Designing a nanobody against a HicB family antitoxin

The target is a type II toxin-antitoxin system HicB family antitoxin from Bacteroidota: MRKLRAIISKGPEDYGAWIEKFPGVYGAGETVAEAKKNLKEGLKLYVKHNEVPDWLKNKEYVVIYKYDSQSFLNYFKGIFTNAALERLSGINQRQINHYATGRKKPRPEQLKKLEIGIHKLAGELLAVEL

The starting nanobody, numbered sequentially along its chain, is: QVQLVESGGGLVQAGGSLRLSCGASGTISLFQDLGWYRQASGKQRELVASIDNGWIIDYADSVKGRFTISRDNAKNTVYLQMNSLKPEDTAVYYCKAARVSGVDASAYWGQGTQVTVSS

Modelled complex:
Amino acid sequence: MRKLRAIISKGPEDYGAWIEKFPGVYGAGETVAEAKKNLKEGLKLYVKHNEVPDWLKNKEYVVIYKYDSQSFLNYFKGIFTNAALERLSGINQRQINHYATGRKKPRPEQLKKLEIGIHKLAGELLAVEL
Amino acid sequence: QVQLVESGGGLVQAGGSLRLSCGASGTISLFQDLGWYRQASGKQRELVASIDNGWIIDYADSVKGRFTISRDNAKNTVYLQMNSLKPEDTAVYYCKAARVSGVDASAYWGQGTQVTVSS
Repeated sequence: MRKLRAIISKGPEDYGAWIEKFPGVYGAGETVAEAKKNLKEGLKLYVKHNEVPDWLKNKEYVVIYKYDSQSFLNYFKGIFTNAALERLSGINQRQINHYATGRKKPRPEQLKKLEIGIHKLAGELLAVEL
Repeated sequence: QVQLVESGGGLVQAGGSLRLSCGASGTISLFQDLGWYRQASGKQRELVASIDNGWIIDYADSVKGRFTISRDNAKNTVYLQMNSLKPEDTAVYYCKAARVSGVDASAYWGQGTQVTVSS
């Protein structure tokens, strides 16, 4: 299964999304969700209007999203409170808020704490039965 | 680990309708992409319709306006409503699910269901 790496980043006015191997395919939006949607529509149009490999035409791939910290925090703020993110990551709520607003940029170790916390939660959620 | 089972195929006259179902043993809301593919005798498998976890739907040009893909996450089922069927729609139809889990990417395929459209 091929992997396409899509980058999500907060710009000055909006969010941008692009695929590393397809720099001409870009999505923008006022939200991360909108940017991702527009990226996928852009890729669909690219495939329709260009000669592409069969695996791309037949969607024989998955998309791996890499978020900058601001994009990640704003995309998931409707799901996670800052208190929940602190509980998951060990990063205090004030720092999480600074990362979400772009006032501070987290160091790689802080990004790793966030990533480990959300991956641990994902594993626990998969084990839930109701 | 994830099993996909297609149903709803069969023999139908041109102009008729069929509804394909794909039941999953796993939780389909975890899949990044769900789709229907078909393979006519002697041809390569082709995408018919897909629906992603962000609700982007894509159709092959040959089926637009006639086929509708949908999903029911609560029932772990993906559907393909096929209307105005033509003999060229005759194929084995396969359900596919793709997901990312950490660094792993996996695709799961059903065994297929035959659709035959007579003129």

All structures and binding outcomes here are computed predictions, and none has been tested by experiment.

Step 1. Q32N, D58E and D104E: a far worse binder, by prediction. In the starting design, our first incumbent, Gln32 of CDR1 lies against target Val62 and Val63 and hydrogen-bonds to the Val63 backbone. Asp58 of CDR2 forms salt bridges with target Lys44 and Lys59, while Asp104 of CDR3 only grazes target Lys3. Each mutation preserves chemistry but changes length, so reach may matter. The variant cannot be placed reliably, however, and no single cause can be identified.

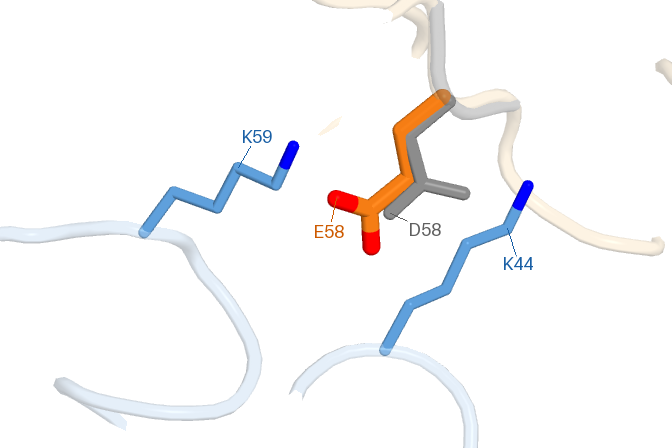
D58E beside target Lys44 and Lys59, overlaid on the earlier pose, with the old side chain gray, the new one orange and target residues blue. Throughout, dashed lines are the polar contacts of just the one model drawn; the text follows the consensus of the predictions, so the two can differ.

Step 2. With L30I, K96P and D104R applied, predicted binding is reduced. In the incumbent, Leu30 of CDR1 rests on target Leu126, and Lys96 of CDR3 hydrogen-bonds to the backbone of target Lys59. Proline cannot donate that bond, and Arg104 would bring positive charge near target Lys3. Both are plausible costs, but the new pose is too uncertain to confirm either.

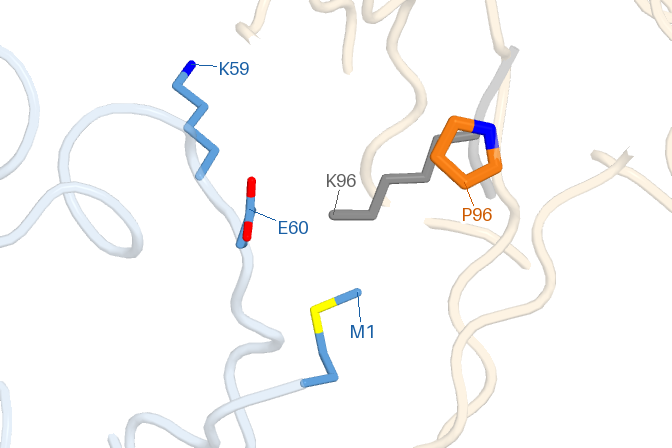
K96P with target Met1, Lys59 and Glu60.

Step 3. Per the model, L30V, D52N and A98V probably lower affinity sharply. Asp52 of CDR2 pairs with target Lys40, and asparagine removes the charge behind that salt bridge. Val30 has less reach toward target Leu126, while Val98 adds branching in CDR3 where alanine brushes target Met1 and Val62. With no dependable pose, the lost charge is only a suspect.

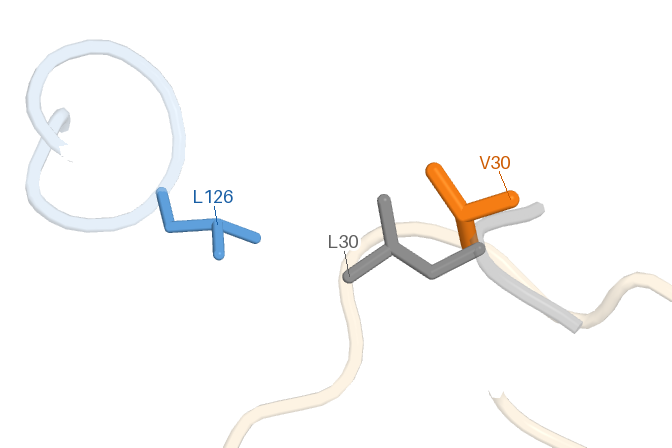
L30V near target Leu126, overlaid on the earlier pose.

Step 4. The predicted outcome of I56S for engagement of the target is essentially no change. Ile56 of CDR2 lies along target Lys37 and Lys40, whereas serine only skims target Glu41 and Lys44. The binder's framework Leu47 gains contact with target Asn58, which may compensate. At this stage, position 56 seems to tolerate a smaller side chain. The incumbent keeps isoleucine.

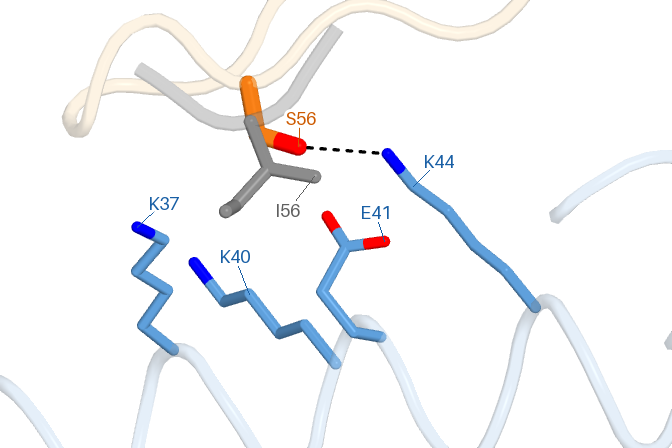
I56S among target Lys37, Lys40, Glu41 and Lys44.

Step 5. The binder with S50N, A98Y and V100P is predicted to underperform the incumbent badly. Ser50 of CDR2 hydrogen-bonds to target Lys59, and Val100 of CDR3 covers Val62 and Ile64 on a target strand. Proline could distort CDR3, tyrosine could crowd the space around position 98, and asparagine could misalign the bond from position 50. No credible complex emerges to distinguish these possibilities.

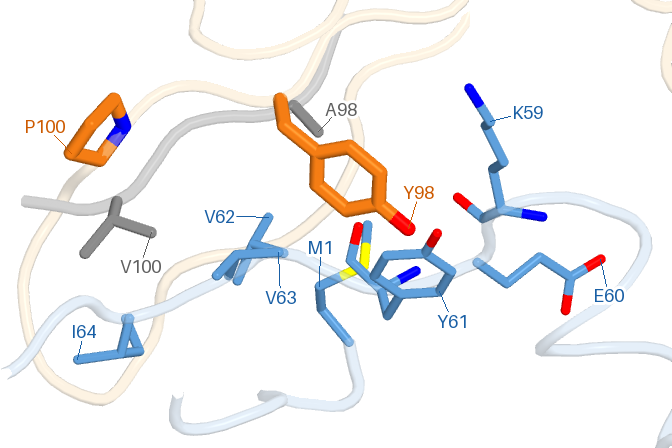
A98Y and V100P beside target Met1 and Lys59 through Ile64, overlaid on the earlier pose.

Step 6. It would seem that S50K, D58L and A107G leave predicted affinity much lower. Lys50 puts a positive charge next to target Lys59, and Leu58 removes the acid serving both that lysine and target Lys44. Ala107 of CDR3 has only a glancing contact with target Met1 to lose. The binding mode is unresolved, but an electrostatic mismatch is a reasonable inference.

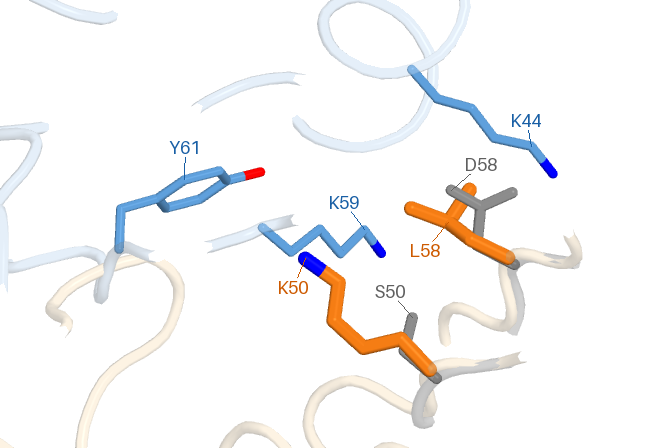
D58L and S50K near target Lys44, Lys59 and Tyr61, overlaid on the earlier pose.

Step 7. D58Y, V103Q and A105K: a much weaker binder in the model. Tyrosine cannot replace the salt bridges of Asp58. In CDR3, Val103 bonds to target Lys3 through its backbone, which glutamine could in principle also do. Ala105 nestles against target Met1, Lys3 and Val62, where lysine would add bulk and like charge. The variant finds no trustworthy placement, so these effects cannot be separated.

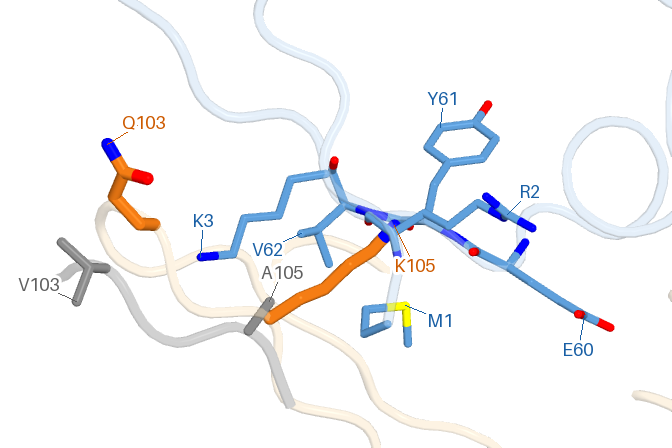
A105K and V103Q near target Met1, Lys3 and Val62, overlaid on the earlier pose.

Step 8. With L30S, I57V and A98L applied, computed binding is presumably reduced. Serine gives up the hydrophobic contact of Leu30 with target Leu126, valine trims a CDR2 residue that hardly reaches target Lys44, and leucine enlarges position 98. Again the pose is uncertain. Valine, tyrosine and leucine at 98 have each appeared in a losing variant, but never alone.

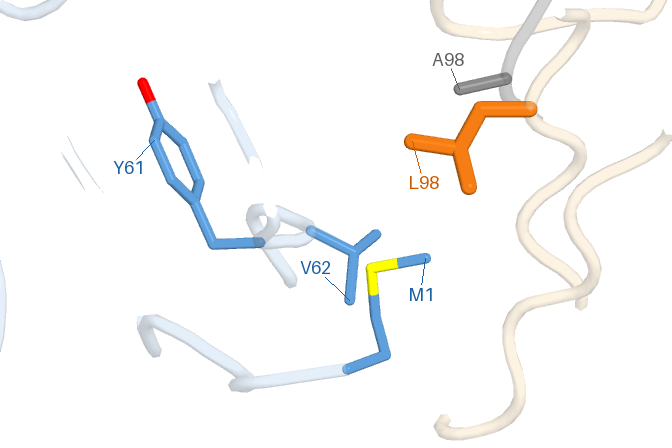
A98L with target Met1, Tyr61 and Val62.

Step 9. Per the model, G102V probably boosts affinity for the target. Gly102 of CDR3 makes no lasting contact, whereas valine settles against target His119. The backbone bond from binder Val103 to target Lys3 disappears, yet the trade is favorable. Valine likely helps by adding nonpolar contact, and it may also restrain the loop. This variant becomes the incumbent.

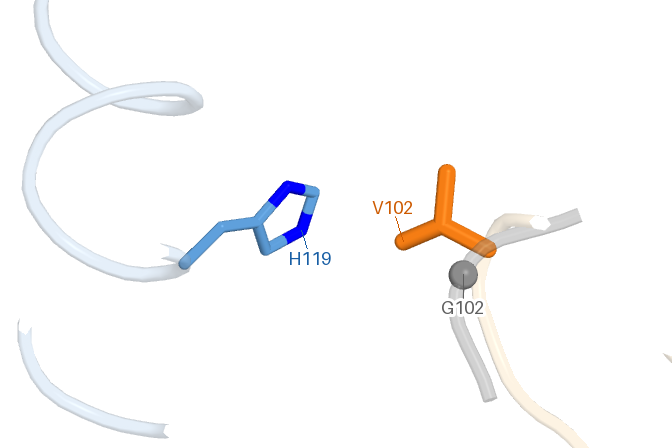
G102V beside target His119.

Step 10. The predicted outcome of N53D, G54F and S106A is an improvement. In CDR2, Asn53 and Gly54 scarcely meet target Lys40. Now Asp53 forms a salt bridge with it, and Phe54 spreads over Ala33, Lys36, Lys37 and Lys40 on the target helix. Lysine suits both partners, offering a charged tip to an acid and a hydrocarbon stem to a ring. Ala106 of CDR3 drops serine's faint contact with target Met1. Elsewhere, binder Asp33 and Asp104 pair with target Lys59 and Lys3 respectively, while binder Asp58 releases Lys59 and Leu30 leaves target Leu126. The CDR2 pair is the likely source of the gain, though neither is isolated. All three mutations enter the incumbent.

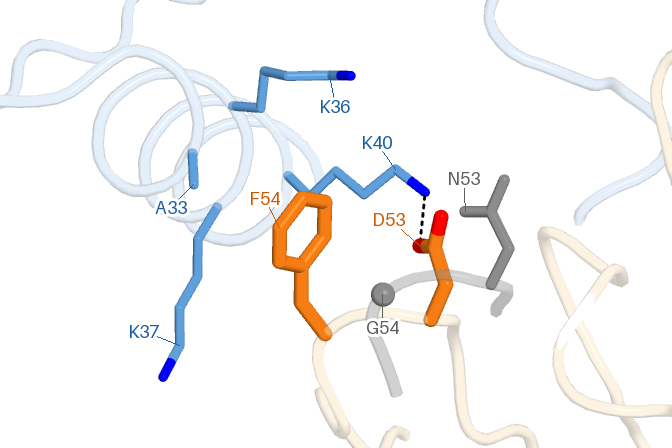
G54F and N53D with target Ala33, Lys36, Lys37 and Lys40.

Step 11. The binder with F54W, K96G and V102T is expected to fall far short of the incumbent. Trp54 retains target Ala33, Lys36 and Lys37 but misses Lys40. Gly96 forfeits the bond to the target Lys59 backbone. Val102, which in this incumbent rests on target Leu126, becomes a more polar threonine that only brushes Ala122 and Leu126. Binder Asp33 also loses its salt bridge. Added contact from binder Leu47, Ser50 and Asp58 around target Asn58 and Lys59 apparently cannot offset these scattered losses.

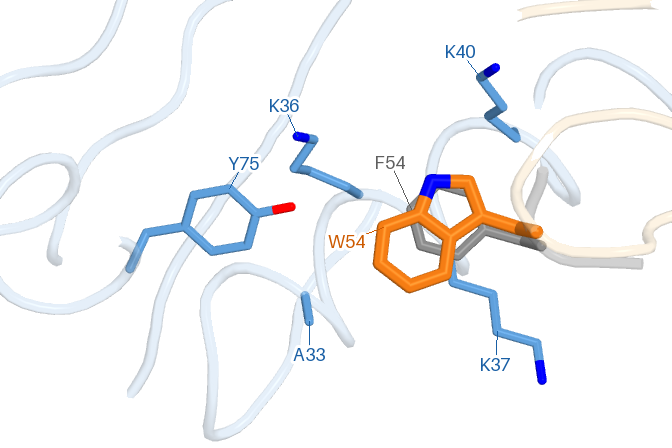
F54W with target Ala33, Lys36, Lys37, Lys40 and Tyr75.

Step 12. It would seem that S50D, D52Y and I56H leave modelled affinity far lower. Asp50 turns a hydrogen bond with target Lys59 into a salt bridge, but binder Asp33 loses its own pairing there. Tyr52 touches target Lys40 without balancing its charge, and His56 abandons isoleucine's contacts with target Lys37, Lys40 and Glu41. The pose shifts, and binder Gln32 loses its packing against target Val62 and Val63. New contacts arise, including hydrogen bonds from binder Gln44 to target Asp54 and binder Asp53 to target Tyr65, but they appear a poor exchange.

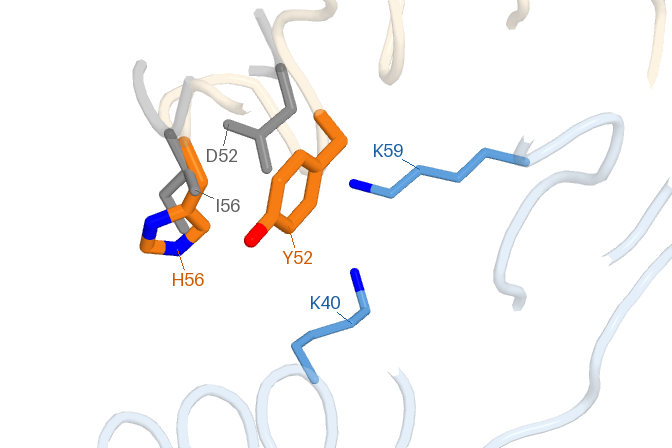
I56H and D52Y with target Lys40 and Lys59, the old binder overlaid on the new pose.

Step 13. V100E: a worse binder, according to the prediction. Glutamate gains a salt bridge with target Lys40 but gives up valine's cover of target Val62 and Ile64. Binder Gln32, Tyr37 and Asp104 also lose interactions with target Val62, Asn58 and Lys3 respectively, while binder Ser50 moves closer to Lys59. Since the mutation stands alone, we can infer that nonpolar contact is worth more here than another acid for Lys40.

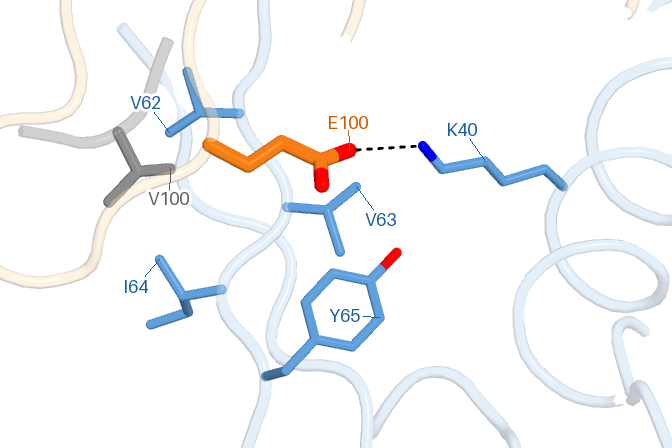
V100E with target Lys40 and Val62 through Tyr65.

Step 14. With I56Y applied, predicted binding is greatly reduced. Tyrosine hydrogen-bonds to target Glu41 and leans on Glu41 and Lys44, leaving target Lys37 and Lys40. Binder Phe54 loses those same lysines, and the backbone of binder Ile57 loses its bond to Lys44. That lysine gains a salt bridge with binder Asp58 but also nears the like charge of binder Lys64. Given that serine was tolerated earlier, the trouble is probably a bulky ring displacing its neighbors.

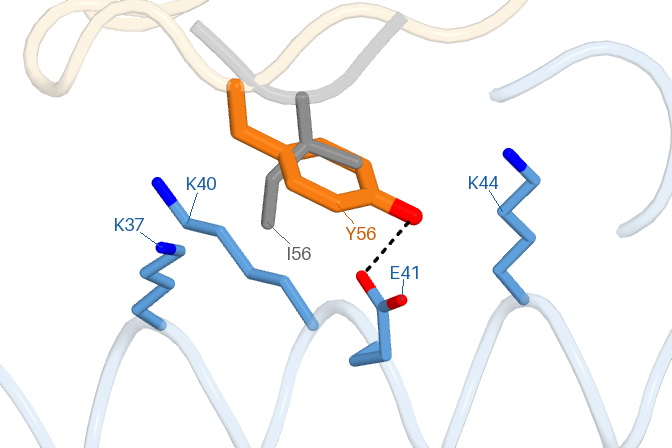
I56Y among target Lys37, Lys40, Glu41 and Lys44.

Step 15. Per the model, D33S, S50G and D53N probably lower affinity a great deal. Ser33 in CDR1 and Gly50 no longer engage target Lys59, and Asn53 lets go of target Lys40. Binder Phe54 slips off Lys37 and Lys40, and binder Asp104 parts from target Lys3. Binder Asp58 does recover Lys59, and Val102 meets target His119. Removing acids from a lysine-rich interface plausibly explains the loss, though the share of each mutation is unknown.

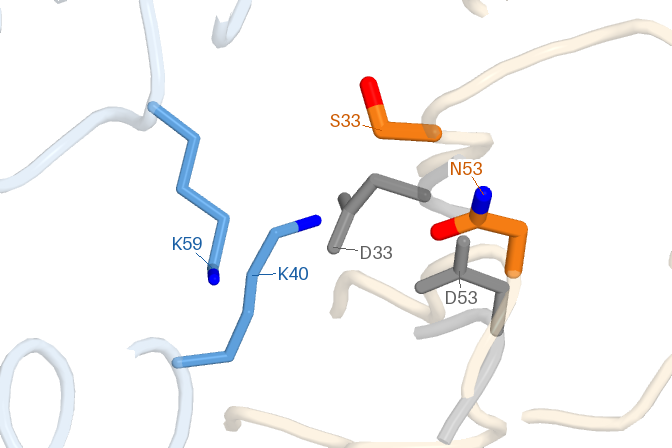
D33S and D53N with target Lys40 and Lys59.

Step 16. The computed outcome of I56V, A98N and V100L is an improvement. Val56 keeps isoleucine's contacts with target Lys37, Lys40 and Glu41, and Leu100 still covers target Val62 and Ile64. Where Ala98 hardly engaged, Asn98 lies against target Met1 and hydrogen-bonds to the backbone of target Lys59 and Tyr61. Binder Lys96 adds a bond to the target Asn58 backbone, and binder Asp58 regains its salt bridge with Lys59. Meanwhile, binder Asp33 and Ser50 give up their bonds to Lys59, and Leu47 its bond to Asn58. An amide that satisfies exposed backbone is an attractive explanation, but Asn98 is not tested alone. All three mutations are kept.

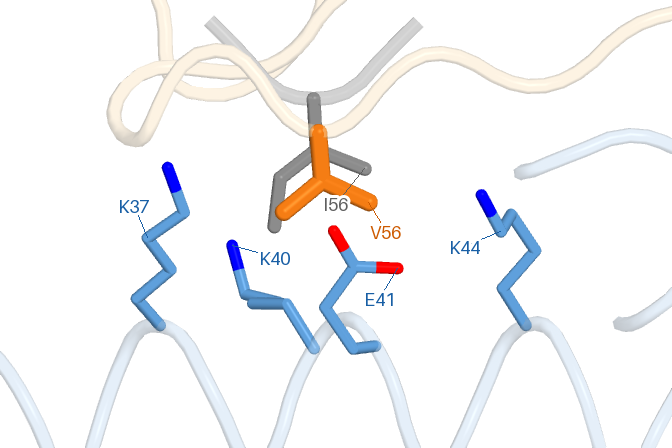
I56V among target Lys37, Lys40, Glu41 and Lys44.

The best design carries N53D, G54F, I56V, A98N, V100L, G102V and S106A. Its interface is modelled with confidence, and it is predicted to bind far better than the starting nanobody: QVQLVESGGGLVQAGGSLRLSCGASGTISLFQDLGWYRQASGKQRELVASIDDFWVIDYADSVKGRFTISRDNAKNTVYLQMNSLKPEDTAVYYCKANRLSVVDAAAYWGQGTQVTVSS

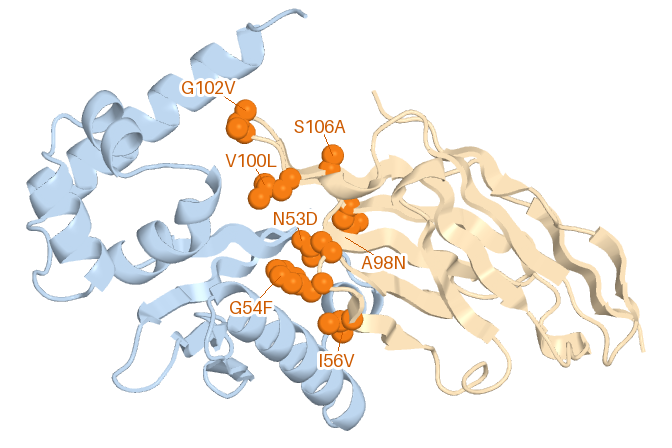
The final complex, with the target pale blue, the binder pale orange and side chains that differ from the start as orange spheres.

What does this target want? Along its helix from Ala33 to Lys44, the predictions favor acids combined with well-fitted hydrophobic groups. Binder Asp52 and Asp53 pair with target Lys40, Phe54 covers the neighboring alanine and lysine stems, and position 56 takes a compact aliphatic residue such as valine.

Around target Asn58 to Val63, they favor an acid at binder position 58 for Lys59, plus side chains that hydrogen-bond to the target backbone: binder Gln32, Tyr37, Lys96 and Asn98. They favor nonpolar residues at binder position 100, over target Val62 and Ile64, and at 102, against target Leu126 or His119. A small Ala105 fits beside target Met1 and Lys3.

The clearest things to avoid, each tested singly, are tyrosine at binder position 56 and glutamate at 100. Combined mutations also argue, less firmly, against removing the CDR2 acids, replacing Lys96, enlarging Ala98 with hydrophobic groups or placing positive charge near the target's lysines. In these predictions, a new salt bridge or hydrogen bond does not pay when it costs the surrounding packing.